# Designing a minibinder against a Streptomyces serine protease

Target, a Streptomyces serine protease: MLSHEDALAEARAFLDRTLTDGQYTIVLQPELTKEHAVAWAVRFDSQEHLDTGDMTRAPFTRVVIVPKDGAEPPYFPPSHLSVAELNARLAGPAGSAGPAPVASGT

Starting minibinder: SKEEEEFSRLYRKLERLWIIALRGEKEKFFKILKELEEIKEEAKGMSDKNRHILFKKIEEIMRAIEKKLSQ

In silico complex, binder last:
Amino acid sequence: MLSHEDALAEARAFLDRTLTDGQYTIVLQPELTKEHAVAWAVRFDSQEHLDTGDMTRAPFTRVVIVPKDGAEPPYFPPSHLSVAELNARLAGPAGSAGPAPVASGT
Amino acid sequence: SKEEEEFSRLYRKLERLWIIALRGEKEKFFKILKELEEIKEEAKGMSDKNRHILFKKIEEIMRAIEKKLSQ
């Protein structure tokens, strides 16, 4: 199964071969990367967005899902999934228990 | 706001189209270009800030398509 460092390397390789235009200087964010039961949710951003806050400089998606089973390739989360739906899928069958606490928009 | 909800809806549509363009699924490119034109029309009535963001992201998708077609 892939470690944290393995997942970062896989995400870098995926981003390099997918975002080939060079318009983004990709910065991985290991401190924001989350481990789930079946995958790593590797966070990243562009240096251009980090420096300016300019949304036109941000990639559309700033997370890569890296399955812990190294036979499956990394992917961008499907755009139709909410954060909660994605997290439920990454928790695996045993991890789909009960509602999470609601952090209402205070 | 209604505009921010509509902006979010359009931005997510653009994200989906971007992913398809990056995969290089050329048989879908004509439909993507049609959807981009529709989104441009929907964005024309938005605030300058939101319209600018959507137009720049549309340009990004069109560039990705051009790159795939030149390969």

All structures and binding effects here are computed estimates that experiments would have to confirm.

## E15W/W18V/I53M

Problem: What verdict would you give E15W/W18V/I53M for binding the target?

Solution: Very unfavourable; predicted binding falls sharply, and no reliable pose emerges. In the starting design, our reference, helix 1 lays Glu15 against target Phe60 and Ser79, and Trp18 against target Leu19, Phe60 and Phe76. On helix 3, Ile53 meets target Met55 and Thr56. Valine probably cannot fill tryptophan's space, though any of the mutations could contribute.

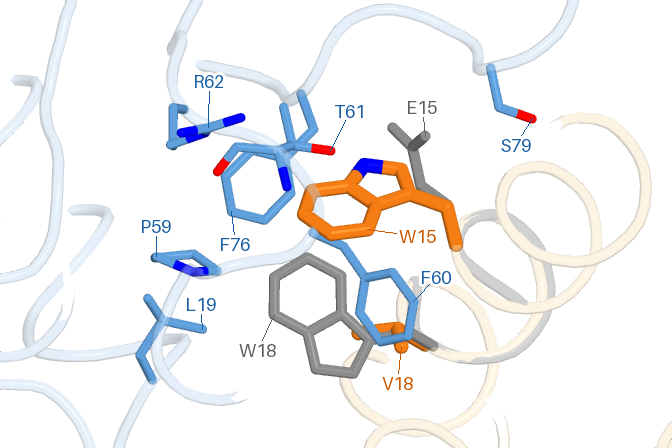
E15W/W18V near target Leu19, Phe60 and Phe76, with old side chains gray, new ones orange and target residues blue. These views use one predicted model apiece and draw its polar contacts as dashes; the text counts only contacts that most of the models share.

## K57N/E60Y/K67T

Problem: Evaluate K57N/E60Y/K67T: better binder, worse binder, or equivalent?

Solution: A much worse binder, by prediction, with no dependable placement. All three original helix 3 residues form hydrogen bonds to the target: Lys57 to Tyr24 and the Ala58 backbone, Glu60 to Tyr24, and Lys67 to the Thr20 backbone. The replacements probably lack the reach or geometry to preserve them.

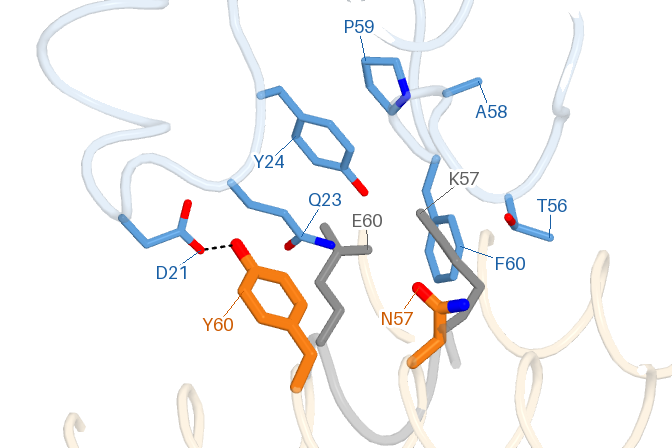
K57N/E60Y beside target Tyr24, Ala58 and Phe60.

## L14I/E15L/R16Q

Problem: Tell me plainly whether L14I/E15L/R16Q helps or harms binding.

Solution: It helps predicted binding and becomes the reference. On helix 1, Leu15 keeps glutamate's contacts with target Phe60 and Ser79 and adds Thr61, plausibly suiting the aromatic surface better than a charge. Ile14 still meets target Phe60, and position 16 still only grazes Ser79.

Elsewhere, binder Tyr11 trades packing on target Met55 and Phe60 for a hydrogen bond to the Phe60 backbone, binder Leu22 reaches target Phe76, and binder Lys67 loses its bond. No single mutation can take the credit.

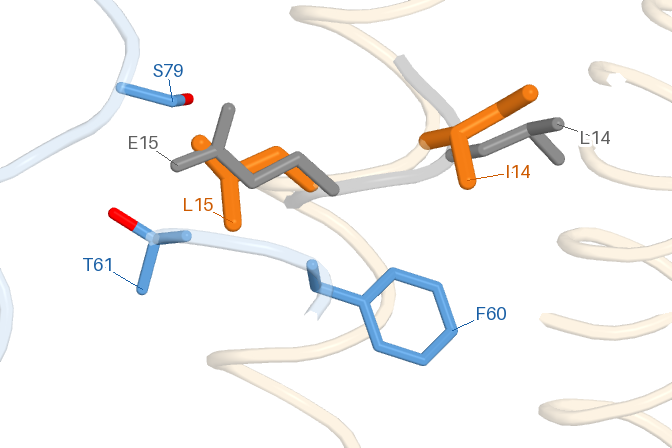
L14I/E15L beside target Phe60, Thr61 and Ser79.

## F7L/L22W/E60T

Problem: What is your verdict on F7L/L22W/E60T?

Solution: Very unfavourable; predicted binding drops steeply, leaving the pose uncertain. In the reference, helix 1 sets Phe7 against target Met55 and Leu22 against target Thr18 and Phe76. Tryptophan may crowd the latter site, while threonine is probably too short to replace binder Glu60's bond to target Tyr24.

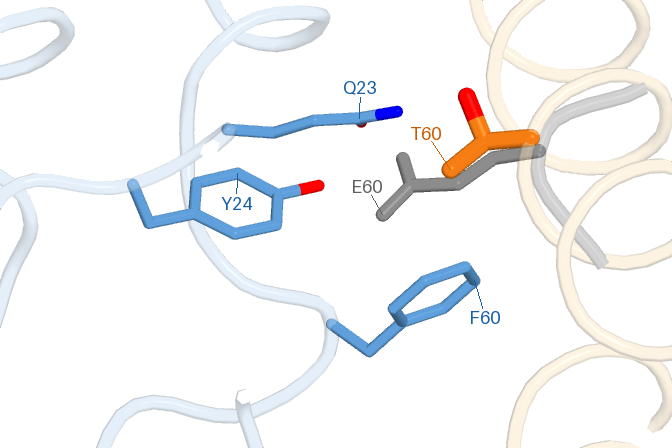
E60T near target Gln23, Tyr24 and Phe60.

## K13E/W18Y/L22M

Problem: Is K13E/W18Y/L22M a better, worse or equivalent binder?

Solution: Far worse in the model, which cannot dock it reliably. Binder Lys13 makes no stable contact, so suspicion falls on its helix 1 companions. Trp18 spans target Leu19, Phe60, Thr61 and Phe76, perhaps too broad a patch for tyrosine, and flexible methionine may fit less snugly than Leu22.

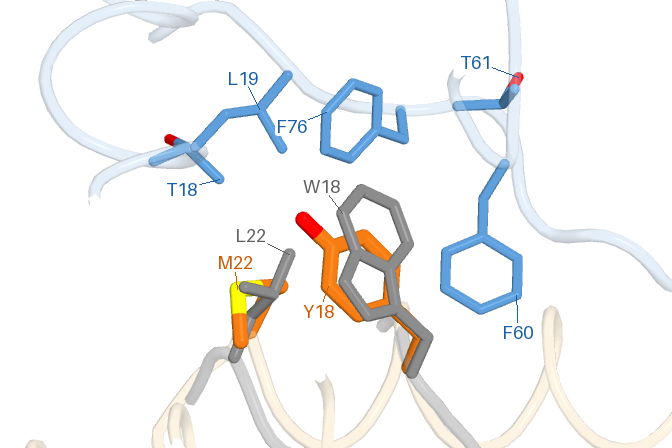
W18Y/L22M against target Thr18, Leu19, Phe60 and Phe76.

## Q16N/W18M

Problem: Does Q16N/W18M help or harm binding?

Solution: It harms predicted binding severely, and no convincing complex forms. Binder Gln16 only brushes target Ser79, making the loss of Trp18 the likelier cause. Methionine is hydrophobic but offers no broad, flat ring to the target's phenylalanines.

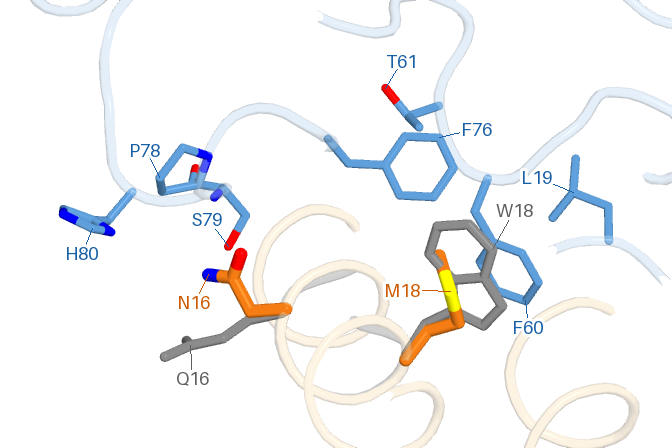
Q16N/W18M near target Phe60, Phe76 and Ser79.

## Y11Q/Q16N

Problem: How would you judge Y11Q/Q16N for binding?

Solution: Unfavourable; predicted binding goes down. On helix 1, Gln11 makes no lasting contact where tyrosine bonded to the target Phe60 backbone, and Asn16 still just skims target Ser79. Binder Arg12 loses its backbone hydrogen bond to Ser79, although binder Lys57 gains contact with target Thr56. The pose survives with Asn16, which supports blaming W18M for the previous candidate.

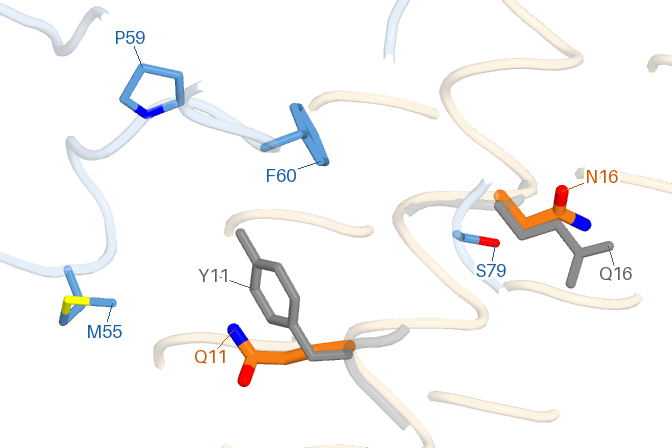
Y11Q/Q16N near target Met55, Phe60 and Ser79.

## Y11F/L22H/K56R

Problem: Evaluate Y11F/L22H/K56R: better, worse, or equivalent?

Solution: Much worse, as computed, with no trustworthy pose. Phe11 lacks tyrosine's hydrogen-bonding hydroxyl, and His22 brings polarity where leucine meets target Phe76. Arg56 enlarges a helix 3 lysine resting on target Thr56. Since the pose survives with Gln11, the missing hydroxyl alone seems an insufficient explanation.

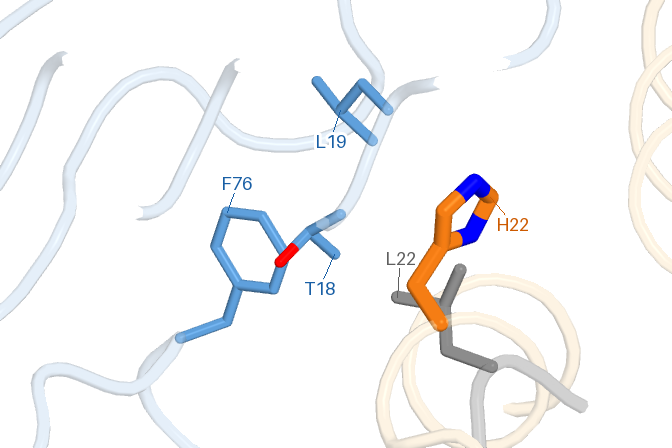
L22H beside target Thr18, Leu19 and Phe76.

## R12K/I53V/E60G

Problem: Put plainly, does R12K/I53V/E60G help or harm?

Solution: It harms predicted binding greatly, and the placement becomes unreliable. Binder Arg12 bonds to target Ser79 through its backbone, which lysine retains, while Val53 shortens a side chain lying on target Met55 and Thr56. Gly60 is the strongest suspect, removing the side chain that bonds to target Tyr24 and possibly loosening helix 3.

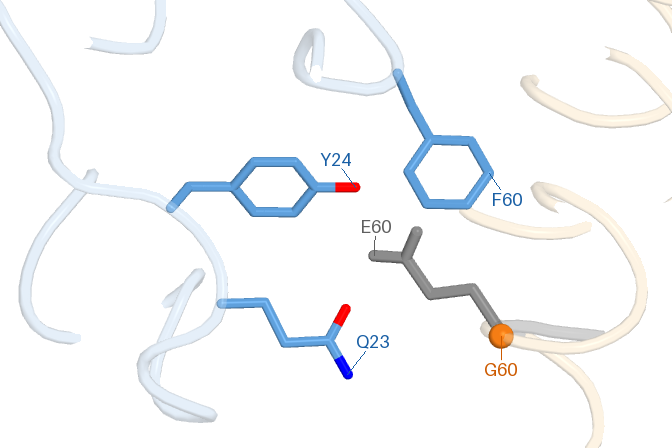
E60G near target Gln23, Tyr24 and Phe60.

## L15Y/I19K/I53T

Problem: What verdict does L15Y/I19K/I53T earn?

Solution: Very unfavourable; modelled binding plunges, with no credible pose. Three aliphatic binder residues change: Leu15 on target Phe60, Ile19 on target Phe76, and Ile53 on target Met55. Tyrosine's bulk, lysine's charge and threonine's hydroxyl could each disturb this nonpolar packing.

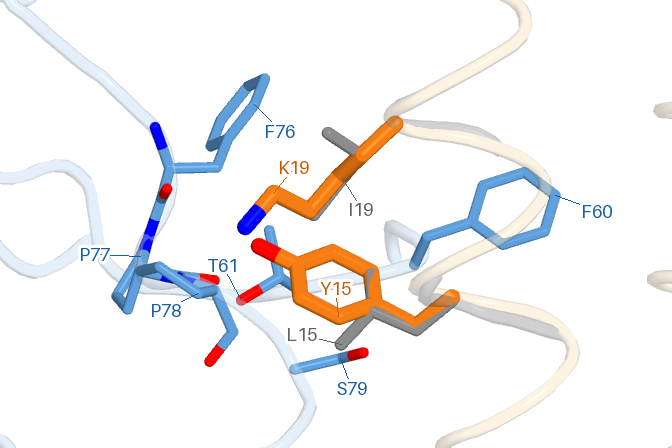
L15Y/I19K near target Phe60, Phe76 and Ser79.

## Q16S/L22K/E60D

Problem: Does Q16S/L22K/E60D make a better, worse or equivalent binder?

Solution: A far worse one, by prediction, lacking a settled pose. Binder Gln16 has little contact to lose, but Lys22 puts a charge where leucine packs against target Thr18 and Phe76. Asp60 keeps glutamate's charge yet is one carbon shorter, perhaps falling short of target Tyr24.

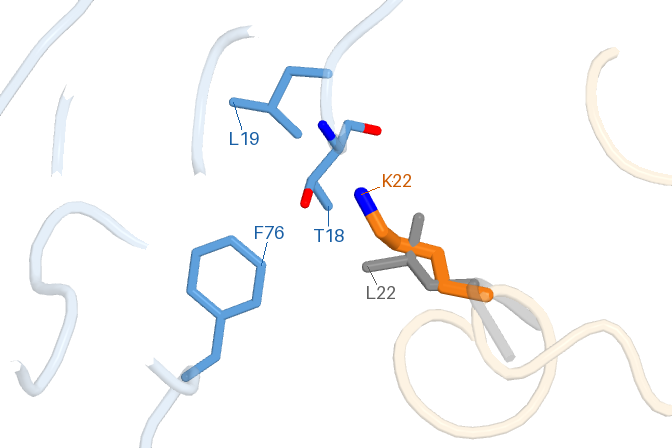
L22K beside target Thr18, Leu19 and Phe76.

## W18Y/R63E

Problem: Tell me whether W18Y/R63E helps or harms binding.

Solution: It does heavy harm to predicted binding, and the pose cannot be trusted. Arg63 on helix 3 hardly reaches target Gln23, although reversing its charge could matter. More probably, tyrosine again fails to cover the target's Leu19, Phe60 and Phe76 as binder Trp18 does.

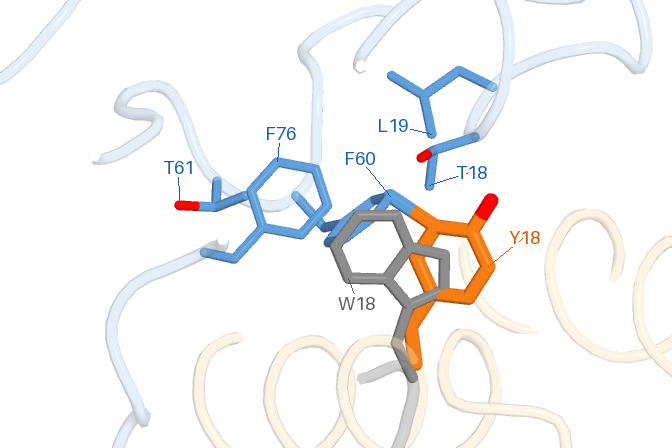
W18Y among target Leu19, Phe60, Thr61 and Phe76.

## L15I/Q16T

Problem: What verdict would you give L15I/Q16T?

Solution: Favourable; predicted binding goes up, and this candidate becomes the reference. On helix 1, Thr16 hydrogen-bonds to target Ser79, which glutamine merely grazed. Ile15 keeps target Phe60 and Ser79 but gives up Thr61, and binder Tyr11 loses its bond to the Phe60 backbone. The new hydroxyl pairing plausibly explains the gain, though isoleucine's shape may contribute.

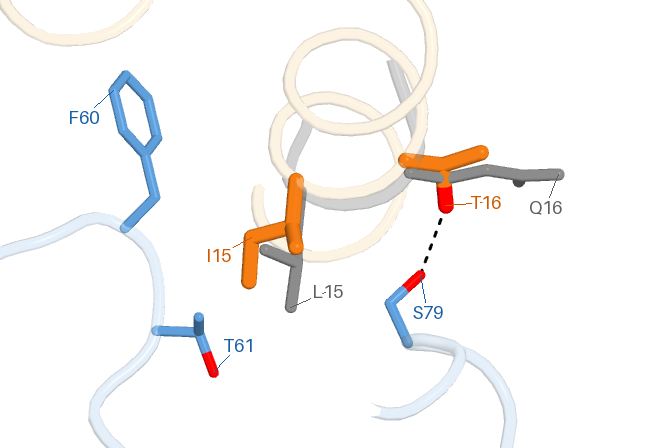
L15I/Q16T beside target Phe60, Thr61 and Ser79.

## I15E/T16R

Problem: Evaluate I15E/T16R: better binder, worse binder, or equivalent?

Solution: Much worse in the prediction, with no reliable docking. Charged residues replace binder Ile15, which lies on target Phe60, and Thr16, which bonds to target Ser79. Both interactions probably suffer. However, the starting design holds a pose with Glu15 and Arg16, so these contacts do not fully explain the collapse.

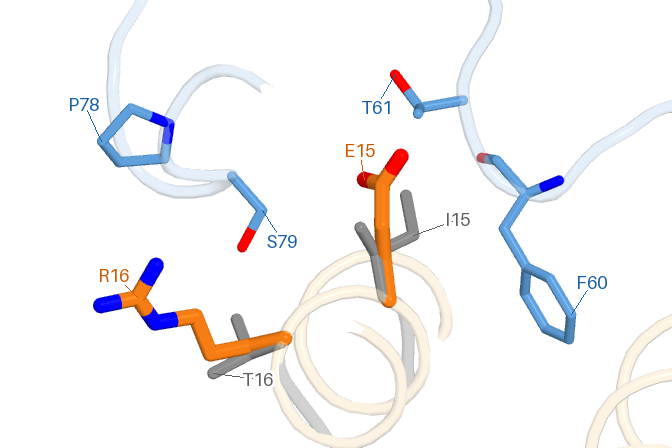
I15E/T16R near target Phe60, Thr61 and Ser79.

## I15L/K57R

Problem: Is I15L/K57R a help or a harm to binding?

Solution: A serious harm, as modelled, leaving no dependable complex. Leu15 works in an earlier reference, which points to Arg57. Binder Lys57 lies along target Phe60 and bonds to Tyr24 and the Ala58 backbone. Arginine keeps the charge, but its wide, flat tip may not fit there.

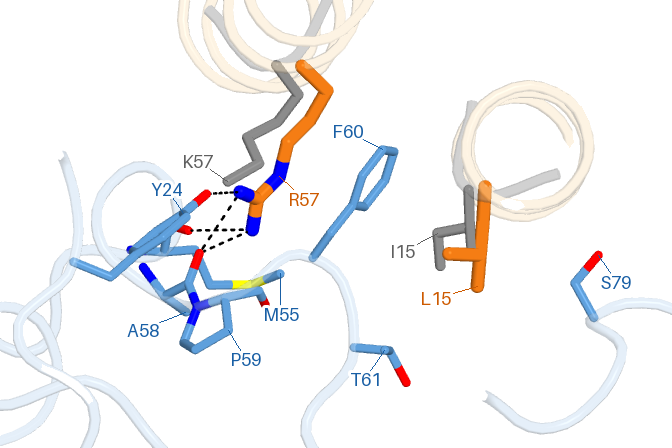
I15L/K57R near target Tyr24, Ala58, Phe60 and Ser79.

## Y11R/I15V/K57R

Problem: What is the verdict on Y11R/I15V/K57R?

Solution: Very unfavourable; computed binding falls a long way, and the pose is unresolved. Arg11 puts a charge where tyrosine now rests on target Met55, and Val15 offers target Phe60 less surface than isoleucine. Arg57 is again suspect, though not isolated.

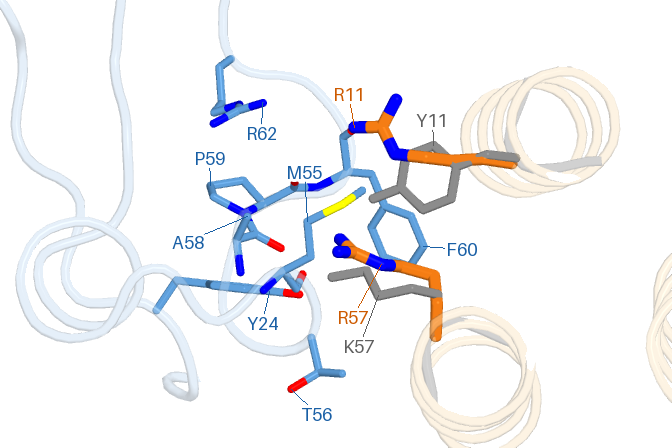
Y11R/K57R near target Tyr24, Met55, Ala58 and Phe60.

## W18V/K56W/E60M

Problem: Would you rate W18V/K56W/E60M better, worse, or equivalent?

Solution: Far worse by prediction, with no secure placement. Val18 removes the binder ring spanning target Phe60 and Phe76, Trp56 adds bulk where lysine meets target Thr56, and Met60 cannot reproduce glutamate's hydrogen bond to target Tyr24. Any of these could account for the loss.

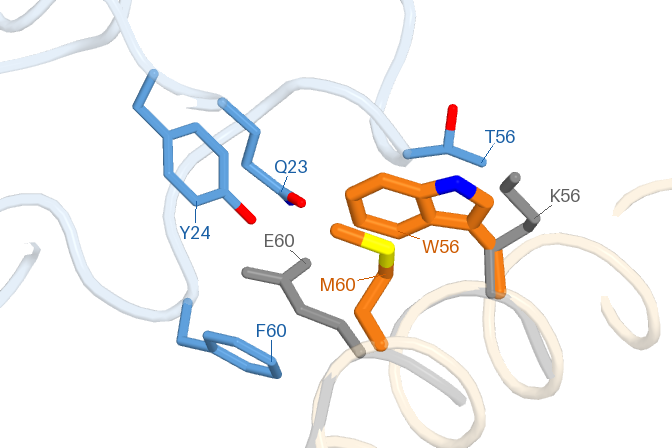
K56W/E60M near target Tyr24, Thr56 and Phe60.

## What the target wants from a binder

The best design is the L15I/Q16T candidate, which carries L14I/E15I/R16T relative to the start. Its predicted binding is far better than the start's, and its interface is modelled with confidence.

Final sequence: SKEEEEFSRLYRKIITLWIIALRGEKEKFFKILKELEEIKEEAKGMSDKNRHILFKKIEEIMRAIEKKLSQ

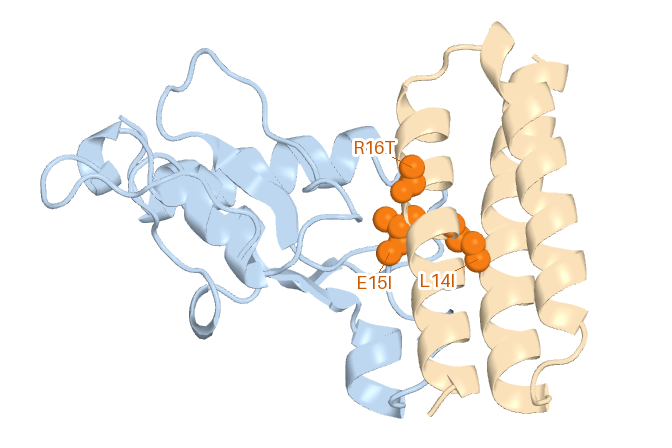
The whole final complex, with the target pale blue, the binder pale orange and side chains that differ from the start as orange spheres.

The predictions favor a hydrophobic binder face around target Phe60 and Phe76. Trp18 spans both rings, Ile14, Ile15 and Ile61 meet Phe60, and Ile19 and Leu22 cover Phe76. Binder Phe7, Tyr11 and Ile53 extend that face over target Met55.

They also favor polar side chains of the right length and shape: Thr16 for target Ser79, Lys57 for target Tyr24 and the Ala58 backbone, and Glu60 for Tyr24.

Every candidate replacing binder Trp18, Leu22, Lys57 or Glu60 fares far worse, though always with other mutations present. The predictions therefore argue against shrinking Trp18, adding charge to the hydrophobic face, or assuming that similar residues, such as arginine for Lys57 or aspartate for Glu60, are safe substitutes.